# A minibinder against a clostridial cob(I)yrinic acid a,c-diamide adenosyltransferase

The surface covered by the binder was built from loops and short stretches of helix, with exposed aromatic side chains lying beside charged ones. It belonged to cob(I)yrinic acid a,c-diamide adenosyltransferase from Clostridia, of which the sequence used may be a single domain.

Target sequence: MQNGLIHIYTGEGKGKTTAAFGLAMRMSGRGRKLVWTSFLKDFDSGEFMHALPFPVERGVPVTKFWFLMTDEEKEAIRTEHRARLLGLFERAAREDLDALFLDETLGSLSVGALCEQDVLDCLKNKPEKLEVILTGRAPSQALMDAADYVSELRPLKHPYEKGVPAREGIEF

Starting design, an 84-residue minibinder: MSREERRAVERVIRLLEEILSDVEEGEPADQDLLLYIERILERQVGGPQGRKVLSMVQVMLDFEAPNARMADGLREVIRQLKAM

Predicted starting complex, target first:
């Protein structure tokens, strides 16, 4: 495997996690070793309700929105998230992984649940072959500069102006 | 805050209360309506409180949750807006 590249799936539209999951399925189908994790998440979308061909590192459940957490709860999350982030890059080296999928990294950075310098350091020091995939809204310029692929999902047409409700298994 | 800004805040409150009512009745939160609310907040509500409420709505958009947690989030956003 040549040098692994850094991908960002971003934008205001739906489908960021779904697109990253599609790539994970493709890579797993080719026998690539990968690990998936999501930050600030304790509710799996429909794609995680199946038996998956790759491990998902879920961490400690996040049971409320960030802005409802106490400072103590936020600090516990920061500590766990940092340990999991660093541990996964260590695991990638130890187990010779082909890819890491770091779902909701950008949203977690925006609220301060992850430290941007920690992510940038991990990307800079990653195993050379390791593919890394990040998802979420509003990447910093530093992350944009570090990435090799940036794919933007844009909400070009919305049913909300026609009164159509969100539908389980489709929008969430 | 300006008259136009106050009208935008009042409209957002009404929309959020509609989503909350649906969620309390067992319907999922309308994510497209939350996106529309985000756009109103981005474009028409400024200042530190406006940015705080905007970030809270963005968190709910980023980290979809079961109805009970969505209701908790919606109540808090409504409370913040009503305090403006």
């Amino acid at each position: 495997m040549q040098n692994g590249l850094i991908h960002i799936y971003t934008g205001e539209g739906k489908g960021k996690t779904t697109a990253a999951f599609g790539l994970a399925m493709r890579m797993s189908g080719r026998g690539r070793k990968l690990v998936w994790t999501s930050f600030l998440k304790d509710f799996d979308s429909g794609e995680f309700m199946h038996a998956l061909p790759f491990p998902v590192e879920r961490g400690v459940p996040v049971t409320k929105f960030w802005f409802l957490m106490t400072d103590e709860e936020k600090e516990a999350i920061r500590t766990e998230h940092r340990a999991r982030l660093l541990g996964l890059f260590e695991r990638a080296a130890r187990e010779d992984l082909d890819a890491l999928f770091l779902d909701e990294t950008l949203g977690s950075l925006s609220v301060g649940a992850l430290c941007e310098q920690d992510v940038l350091d991990c990307l800079k020091n990653k195993p050379e072959k390791l593919e890394v995939i990040l998802t979420g809204r509003a990447p910093s310029q530093a992350l944009m500069d570090a990435a090799d692929y940036v794919s933007e999902l844009r909400p070009l047409k919305h049913p909300y102006e026609k009164g159509v409700p969100a539908r389980e298994g489709i929008e969430f | 805050m300006s008259r136009e800004e106050r009208r935008a805040v009042e409209r957002v409150i009404r929309l959020l209360e509609e989503i909350l009512s649906d969620v309390e009745e067992g319907e999922p939160a309308d994510q497209d309506l939350l996106l529309y609310i985000e756009r109103i907040l981005e474009r028409q509500v400024g200042g530190p409180q406006g940015r705080k409420v905007l970030s809270m709505v963005q968190v709910m958009l980023d980290f979809e949750a079961p109805n009970a947690r969505m209701a908790d989030g919606l109540r808090e956003v409504i409370r913040q807006l009503k305090a403006m």

At the outset, the binder's second helix lay against the target's His158 and Tyr160, and its third and fourth helices met the target's Phe65 and Phe67. Between these areas, two binder carboxylates paired with the target's Arg137.

Every structure here, and every gain, loss or tie, was computed rather than measured. At each step a script made one or two substitutions in the incumbent, the best design up to that point.

## 1. R11E

R11E left predicted affinity essentially unchanged. Position 11, in the binder's first helix, made no steady target contact as either arginine or glutamate, which probably explains why reversing its charge mattered so little. The starting design remained the incumbent.

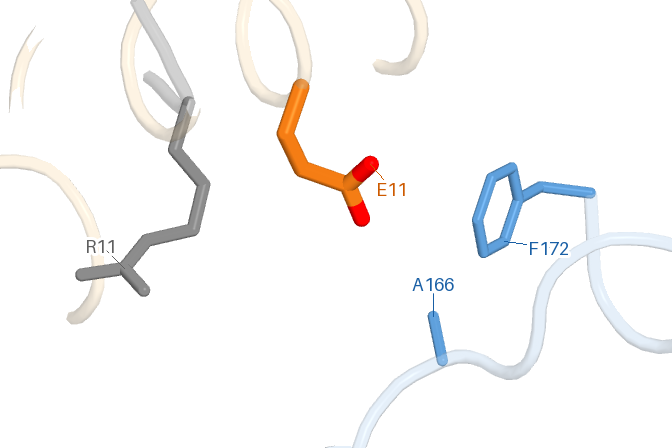
R11E with the target's Ala166 and Phe172; in close-ups the old side chain is gray, the new one orange and the target's residues blue. Here and below, any dashes link polar atoms that lie close in one sampled model; the text follows the consensus of the predictions, so the two can differ.

## 2. L61P

With L61P, predicted affinity decreased. The binder's Leu61, in the third helix, had only grazed the target's Arg137, and proline made no steady contact. Its neighbours changed too: Met60 stopped packing on the target's Phe67, and Asp62 on Arg137. Proline lacks the amide hydrogen that a helix needs, so it may have distorted the backbone carrying these residues. The substitution was dropped.

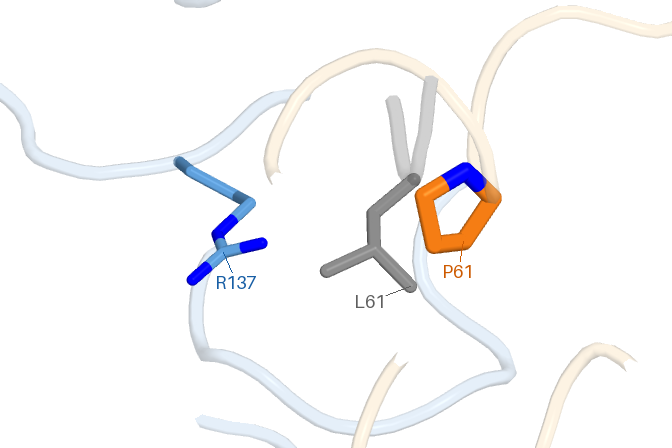
L61P beside the target's Arg137.

## 3. M60A

M60A scored far below the incumbent and was discarded. Met60, in the binder's third helix, had rested on the target's Phe65 and Phe67, whereas the alanine variant could not be placed on the target with confidence. A methyl group presumably fell short of rings that the long, flexible methionine could reach.

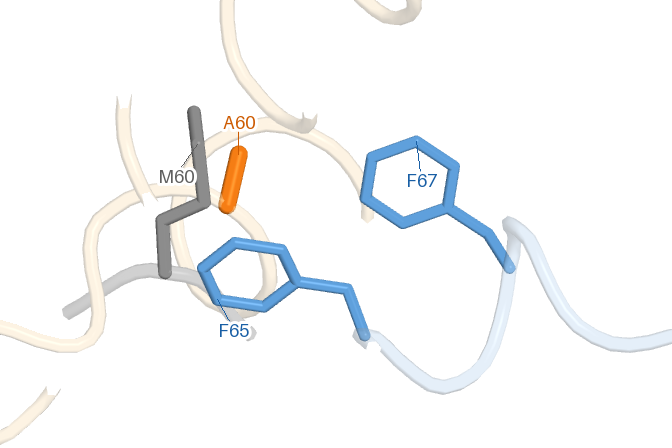
M60A with the target's Phe65 and Phe67.

## 4. M56K + M70H

M56K + M70H made the design much less likely to bind, by the model. Both binder positions kept their partners: Lys56 in the third helix met the target's Phe67, and His70 in the fourth met Phe65. However, the binder's Met60 lost Phe67, Ala65 lost Phe65, and Arg69 lost the target's Thr63. A charge and a polar ring may have suited this hydrophobic patch poorly, though their effects could not be separated. Neither was kept.

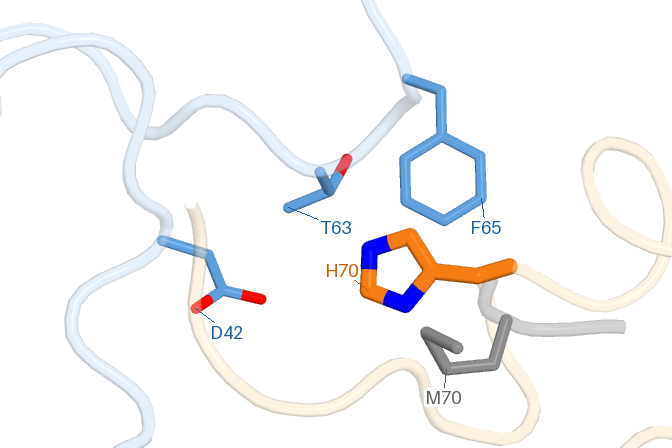
M70H with the target's Asp42, Thr63 and Phe65.

## 5. M60W

Predicted affinity was far lower with M60W. The binder's methionine had fitted against the target's Phe65 and Phe67, but tryptophan yielded no reliable binding arrangement. Taken with the alanine result, this suggested that the site depended on size and shape, and that a rigid indole could not stand in for a pliable chain. Met60 stayed.

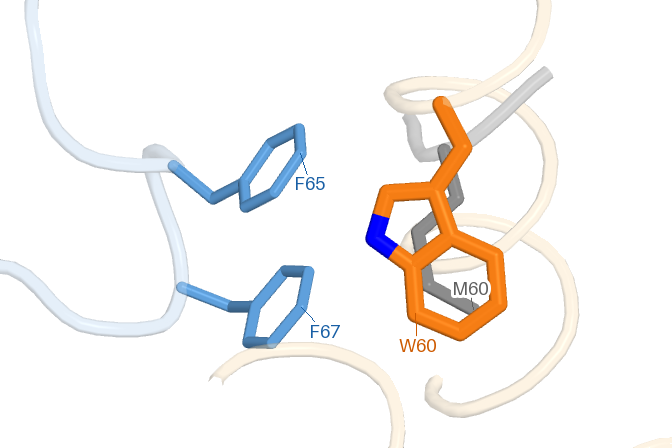
M60W with the target's Phe65 and Phe67.

## 6. D62Y + F63R

D62Y + F63R scored below the incumbent. The binder's Asp62, at the end of the third helix, had formed a salt bridge with the target's Arg137; tyrosine lay against the target's Gly13 and Lys14 instead. In the following loop, the binder's Phe63 had packed on the target's Leu40, Glu104 and Gly107. Arginine lost Gly107, reached Phe65 and formed a salt bridge with Glu104, and the binder shifted. The new ion pair apparently did not make up for the old one and the ring. The pair was rejected.

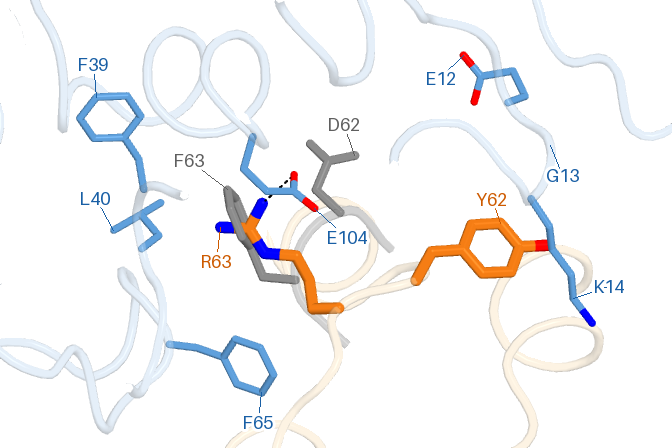
D62Y + F63R among the target's Gly13, Lys14, Leu40, Phe65 and Glu104.

## 7. D32G

D32G made no appreciable difference to predicted affinity. Asp32, in the binder's second helix, had leaned on the target's Tyr160, while glycine only brushed His158 and Tyr160. The aspartate side chain therefore seemed to contribute little, although it stayed in the incumbent.

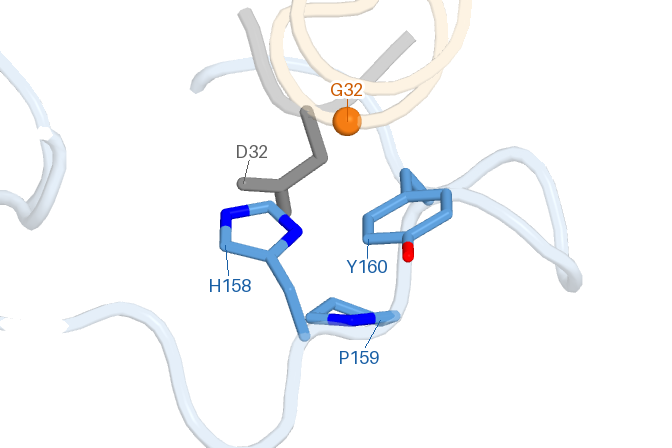
D32G near the target's His158, Pro159 and Tyr160.

## 8. D62K

Predicted affinity decreased sharply with D62K. Lysine still packed on the target's Arg137, and added contact with Gly107 and a hydrogen bond to Ser110, but the salt bridge was gone and the binder had moved. Like tyrosine before it, lysine could not offer Arg137 a negative charge, and it also brought a positive one close. This pointed to a need for an acid at binder position 62, and aspartate was retained.

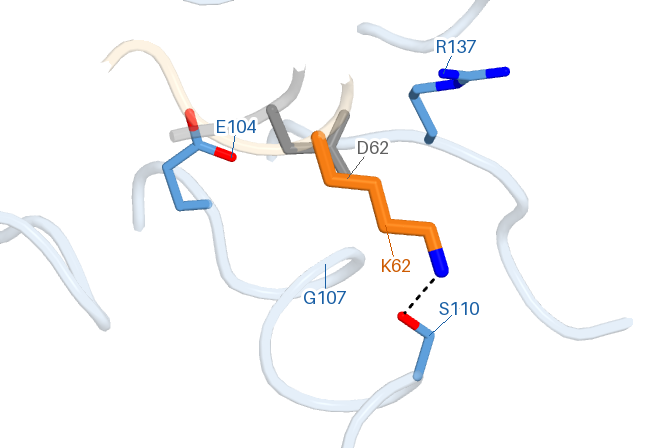
D62K with the target's Glu104, Gly107, Ser110 and Arg137.

## 9. Q31A + M60E

Q31A + M60E scored far below the incumbent, and neither substitution was carried forward. The binder's Gln31, in the second helix, had scarcely reached the target's Lys14, whereas Met60 had packed on Phe65 and Phe67. The variant had no dependable pose to inspect. A carboxylate in place of the nonpolar methionine was the likelier cause, given the earlier results at position 60, but it was not tested alone.

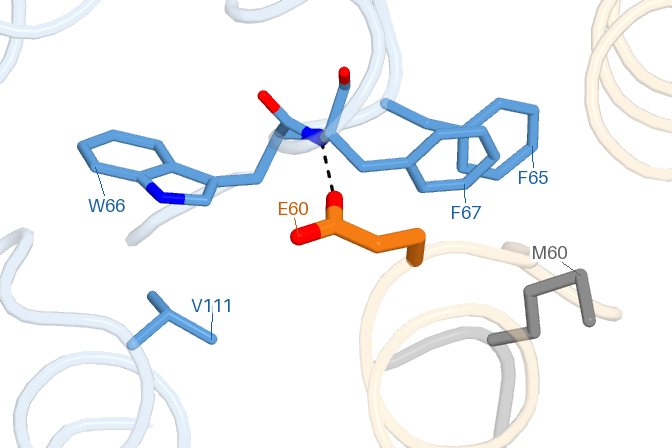
M60E with the target's Phe65, Trp66, Phe67 and Val111.

## 10. R69I

R69I increased predicted affinity. Arg69, in the binder's fourth helix, had formed a salt bridge with the target's Asp42 and packed on Thr63. Isoleucine gave up the ion pair and settled against the target's Phe43, Thr63, Lys64 and Phe65. The binder's Ala65 also reached Phe43, its Phe63 met the target's Lys41, and its Asp32 gained a backbone hydrogen bond to His158.

A compact, branched hydrocarbon probably gained more by covering these aromatic rings than arginine had from its salt bridge, since ion pairs at a surface compete with water. This variant became the incumbent.

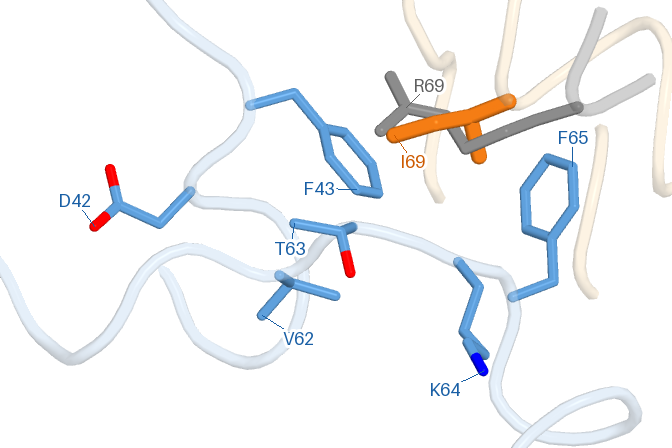
R69I with the target's Asp42, Phe43, Thr63, Lys64 and Phe65.

## 11. R11I

R11I scored about level with the new incumbent and was not adopted. Isoleucine, like arginine and glutamate at this binder position, found no steady partner on the target. A hydrophobic side chain seemed to offer nothing where it had no target surface to cover.

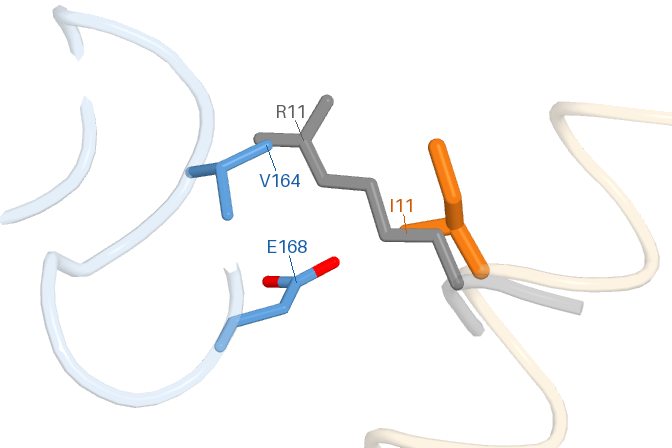
R11I with the target's Val164 and Glu168.

## 12. Y36I + G73Y

By the model, Y36I + G73Y was far less likely to bind. The binder's Tyr36, in the second helix, had packed on the target's Tyr160, and Gly73, in the fourth, had lightly touched Phe65, Phe67 and Leu68. The variant could not be positioned with confidence. Losing an aromatic contact, or forcing a large ring into the space left by glycine, could each have been responsible. Both substitutions were dropped.

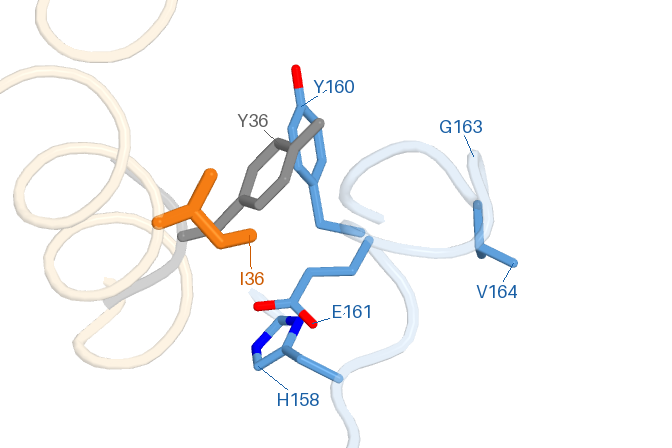
Y36I near the target's His158, Tyr160 and Val164.

## 13. L33I + F63D

Predicted affinity was lower for L33I + F63D. Binder position 33, in the second helix, stayed on the target's Tyr160 with either side chain. At binder position 63, aspartate lost the phenylalanine's packing on the target's Leu40, Lys41, Glu104 and Gly107 and touched only Phe65. The backbone hydrogen bond from the binder's Asp32 to His158 also disappeared. As in step 6, the missing ring was a plausible cause, though a second substitution again clouded the result. The incumbent stood.

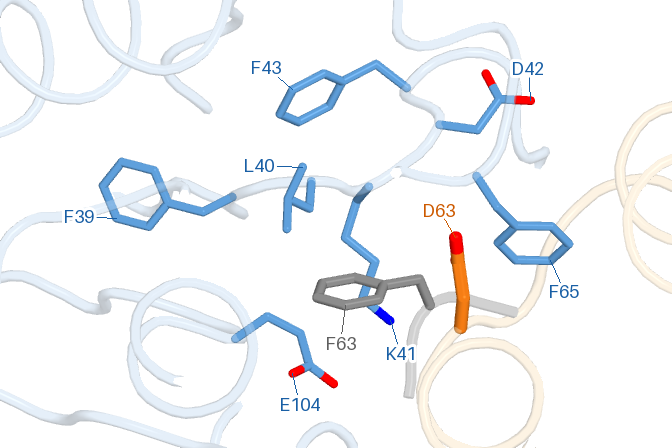
F63D among the target's Leu40, Lys41, Phe43, Phe65 and Glu104.

## 14. E64D

With E64D, predicted affinity held roughly steady. Glu64, in the loop between the binder's third and fourth helices, had just skimmed the target's Phe43, and the shorter aspartate made no lasting contact. The charge was conserved and little was lost at this position, which fitted the tie. Glu64 was kept.

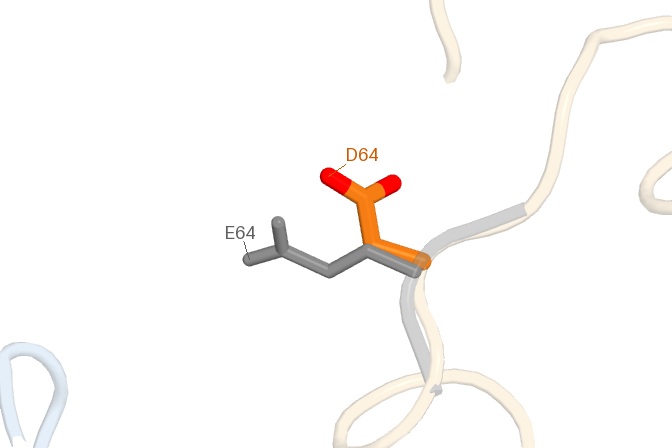
Close-up of E64D, with no target residue near enough to be drawn.

## 15. M56Q + V59E

M56Q + V59E scored above the incumbent and replaced it. Both positions lay in the binder's third helix. Gln56 packed on the target's Phe67, as methionine had. Val59 had touched Phe65 and Phe67; glutamate kept both, reached the target's Trp66 and Val111, and hydrogen-bonded to the backbone of Trp66 and Phe67. Elsewhere, the binder's Val77 gained contact with Phe67 as Met60 lost it, and Asp62 was no longer close to the like-charged Glu104 of the target.

Backbone amides near the start of a helix often lack partners, so a carboxylate could have satisfied them while its methylene groups packed nearby. That made Glu59 a plausible source of the gain, but neither substitution was tested alone.

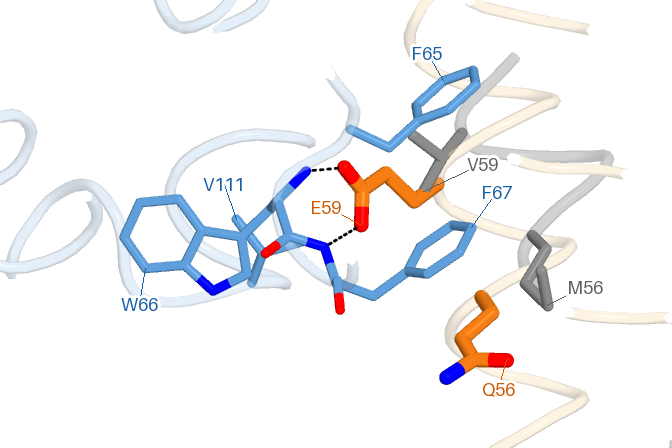
M56Q + V59E with the target's Phe65, Trp66, Phe67 and Val111.

## 16. M60W + E76Y

M60W + E76Y brought a large decrease in predicted affinity. Trp60 touched the target's Phe65 and Phe67, where the incumbent's methionine touched only Phe65. Tyr76, in the binder's fourth helix, kept glutamate's contacts with Phe67 and Leu68. Yet the binder shifted: its Leu33 left the target's Tyr160, and its Ala65 and Pro66 left Phe43. The added bulk may have levered it out of place, consistent with step 5, although the tyrosine's share was unknown. The pair was discarded.

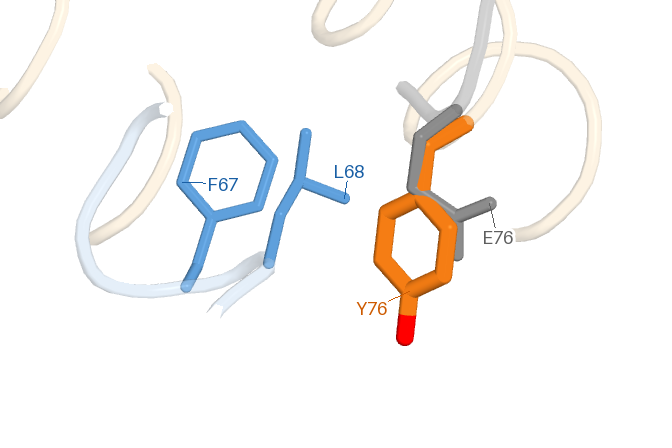
E76Y with the target's Phe67 and Leu68.

## 17. R11E + Q49E

After R11E + Q49E, the design was about as likely to bind as before, by the model. Neither binder position 11 nor position 49, in the third helix, contacted the target steadily before or after. Extra negative charge away from the interface appeared to matter little, and the incumbent was unchanged.

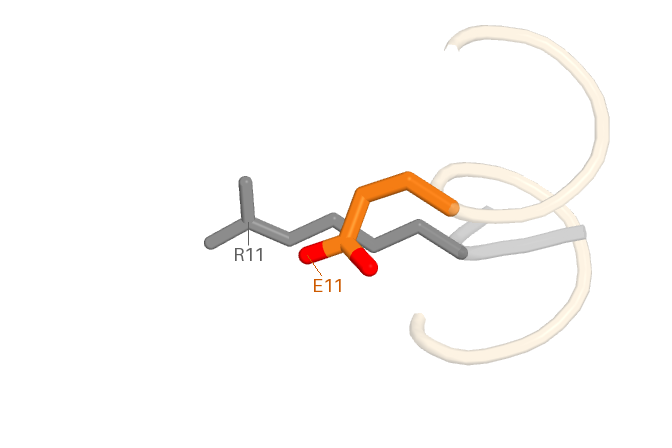
Close-up of R11E, with no target residue within drawing range.

## 18. Q58E + A65M

Q58E + A65M scored on a par with the incumbent. The binder's Gln58, in the third helix, had made only glancing contact with the target's Arg137, and glutamate gained a backbone hydrogen bond to it. In the binder's loop, Met65 kept alanine's contact with the target's Phe65 but lost Phe43, as did the binder's Pro66 and Ile69. The gain and the losses may have cancelled, and neither substitution was kept.

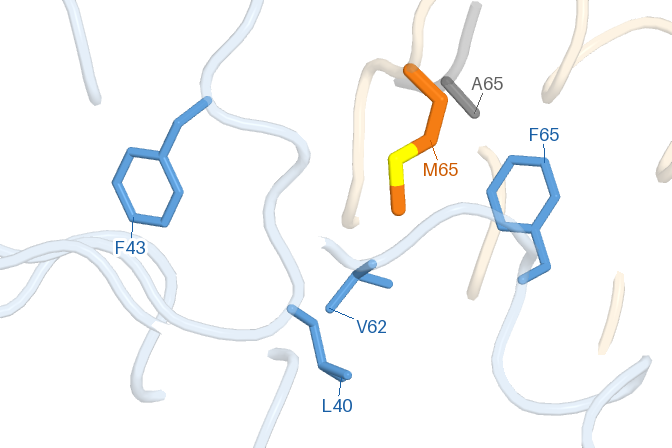
A65M with the target's Leu40, Phe43, Val62 and Phe65.

## What the predictions favored

The best design came from step 15 and carried M56Q + V59E + R69I. Its predicted affinity was far higher than that of the starting design, and its interface was modelled with confidence.

Final sequence: MSREERRAVERVIRLLEEILSDVEEGEPADQDLLLYIERILERQVGGPQGRKVLSQVQEMLDFEAPNAIMADGLREVIRQLKAM

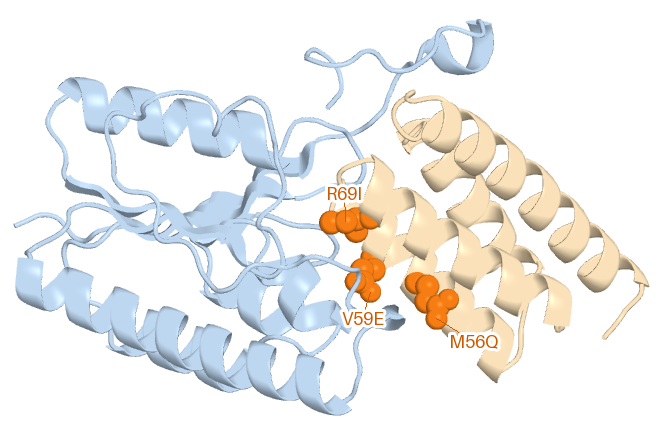
The final complex, with the target pale blue, the binder pale orange and the side chains that differ from the start as orange spheres.

The predictions favored close-fitting cover for the target's Phe43, Phe65 and Phe67. On the binder, this meant a flexible, nonpolar methionine at position 60 and a compact hydrophobic isoleucine at 69, with Met70 alongside. Glutamate at 59, accompanied by glutamine at 56, added hydrogen bonds to the target's backbone beside those rings.

They also favored aspartate at binder position 62, paired with the target's Arg137. Phenylalanine at 63, against the target's Leu40, Glu104 and Gly107, seemed preferable to a charged residue, though that evidence came only from paired substitutions. Binder positions 11, 32, 49 and 64 tolerated the changes tried.

The changes to avoid, by the model, were shrinking or enlarging Met60, putting proline at 61 and losing the acid at 62. Charge at 60, lysine at 56 with histidine at 70, and tyrosine at 73 or 76 also called for caution, since each appeared only in pairs that scored far below the incumbent.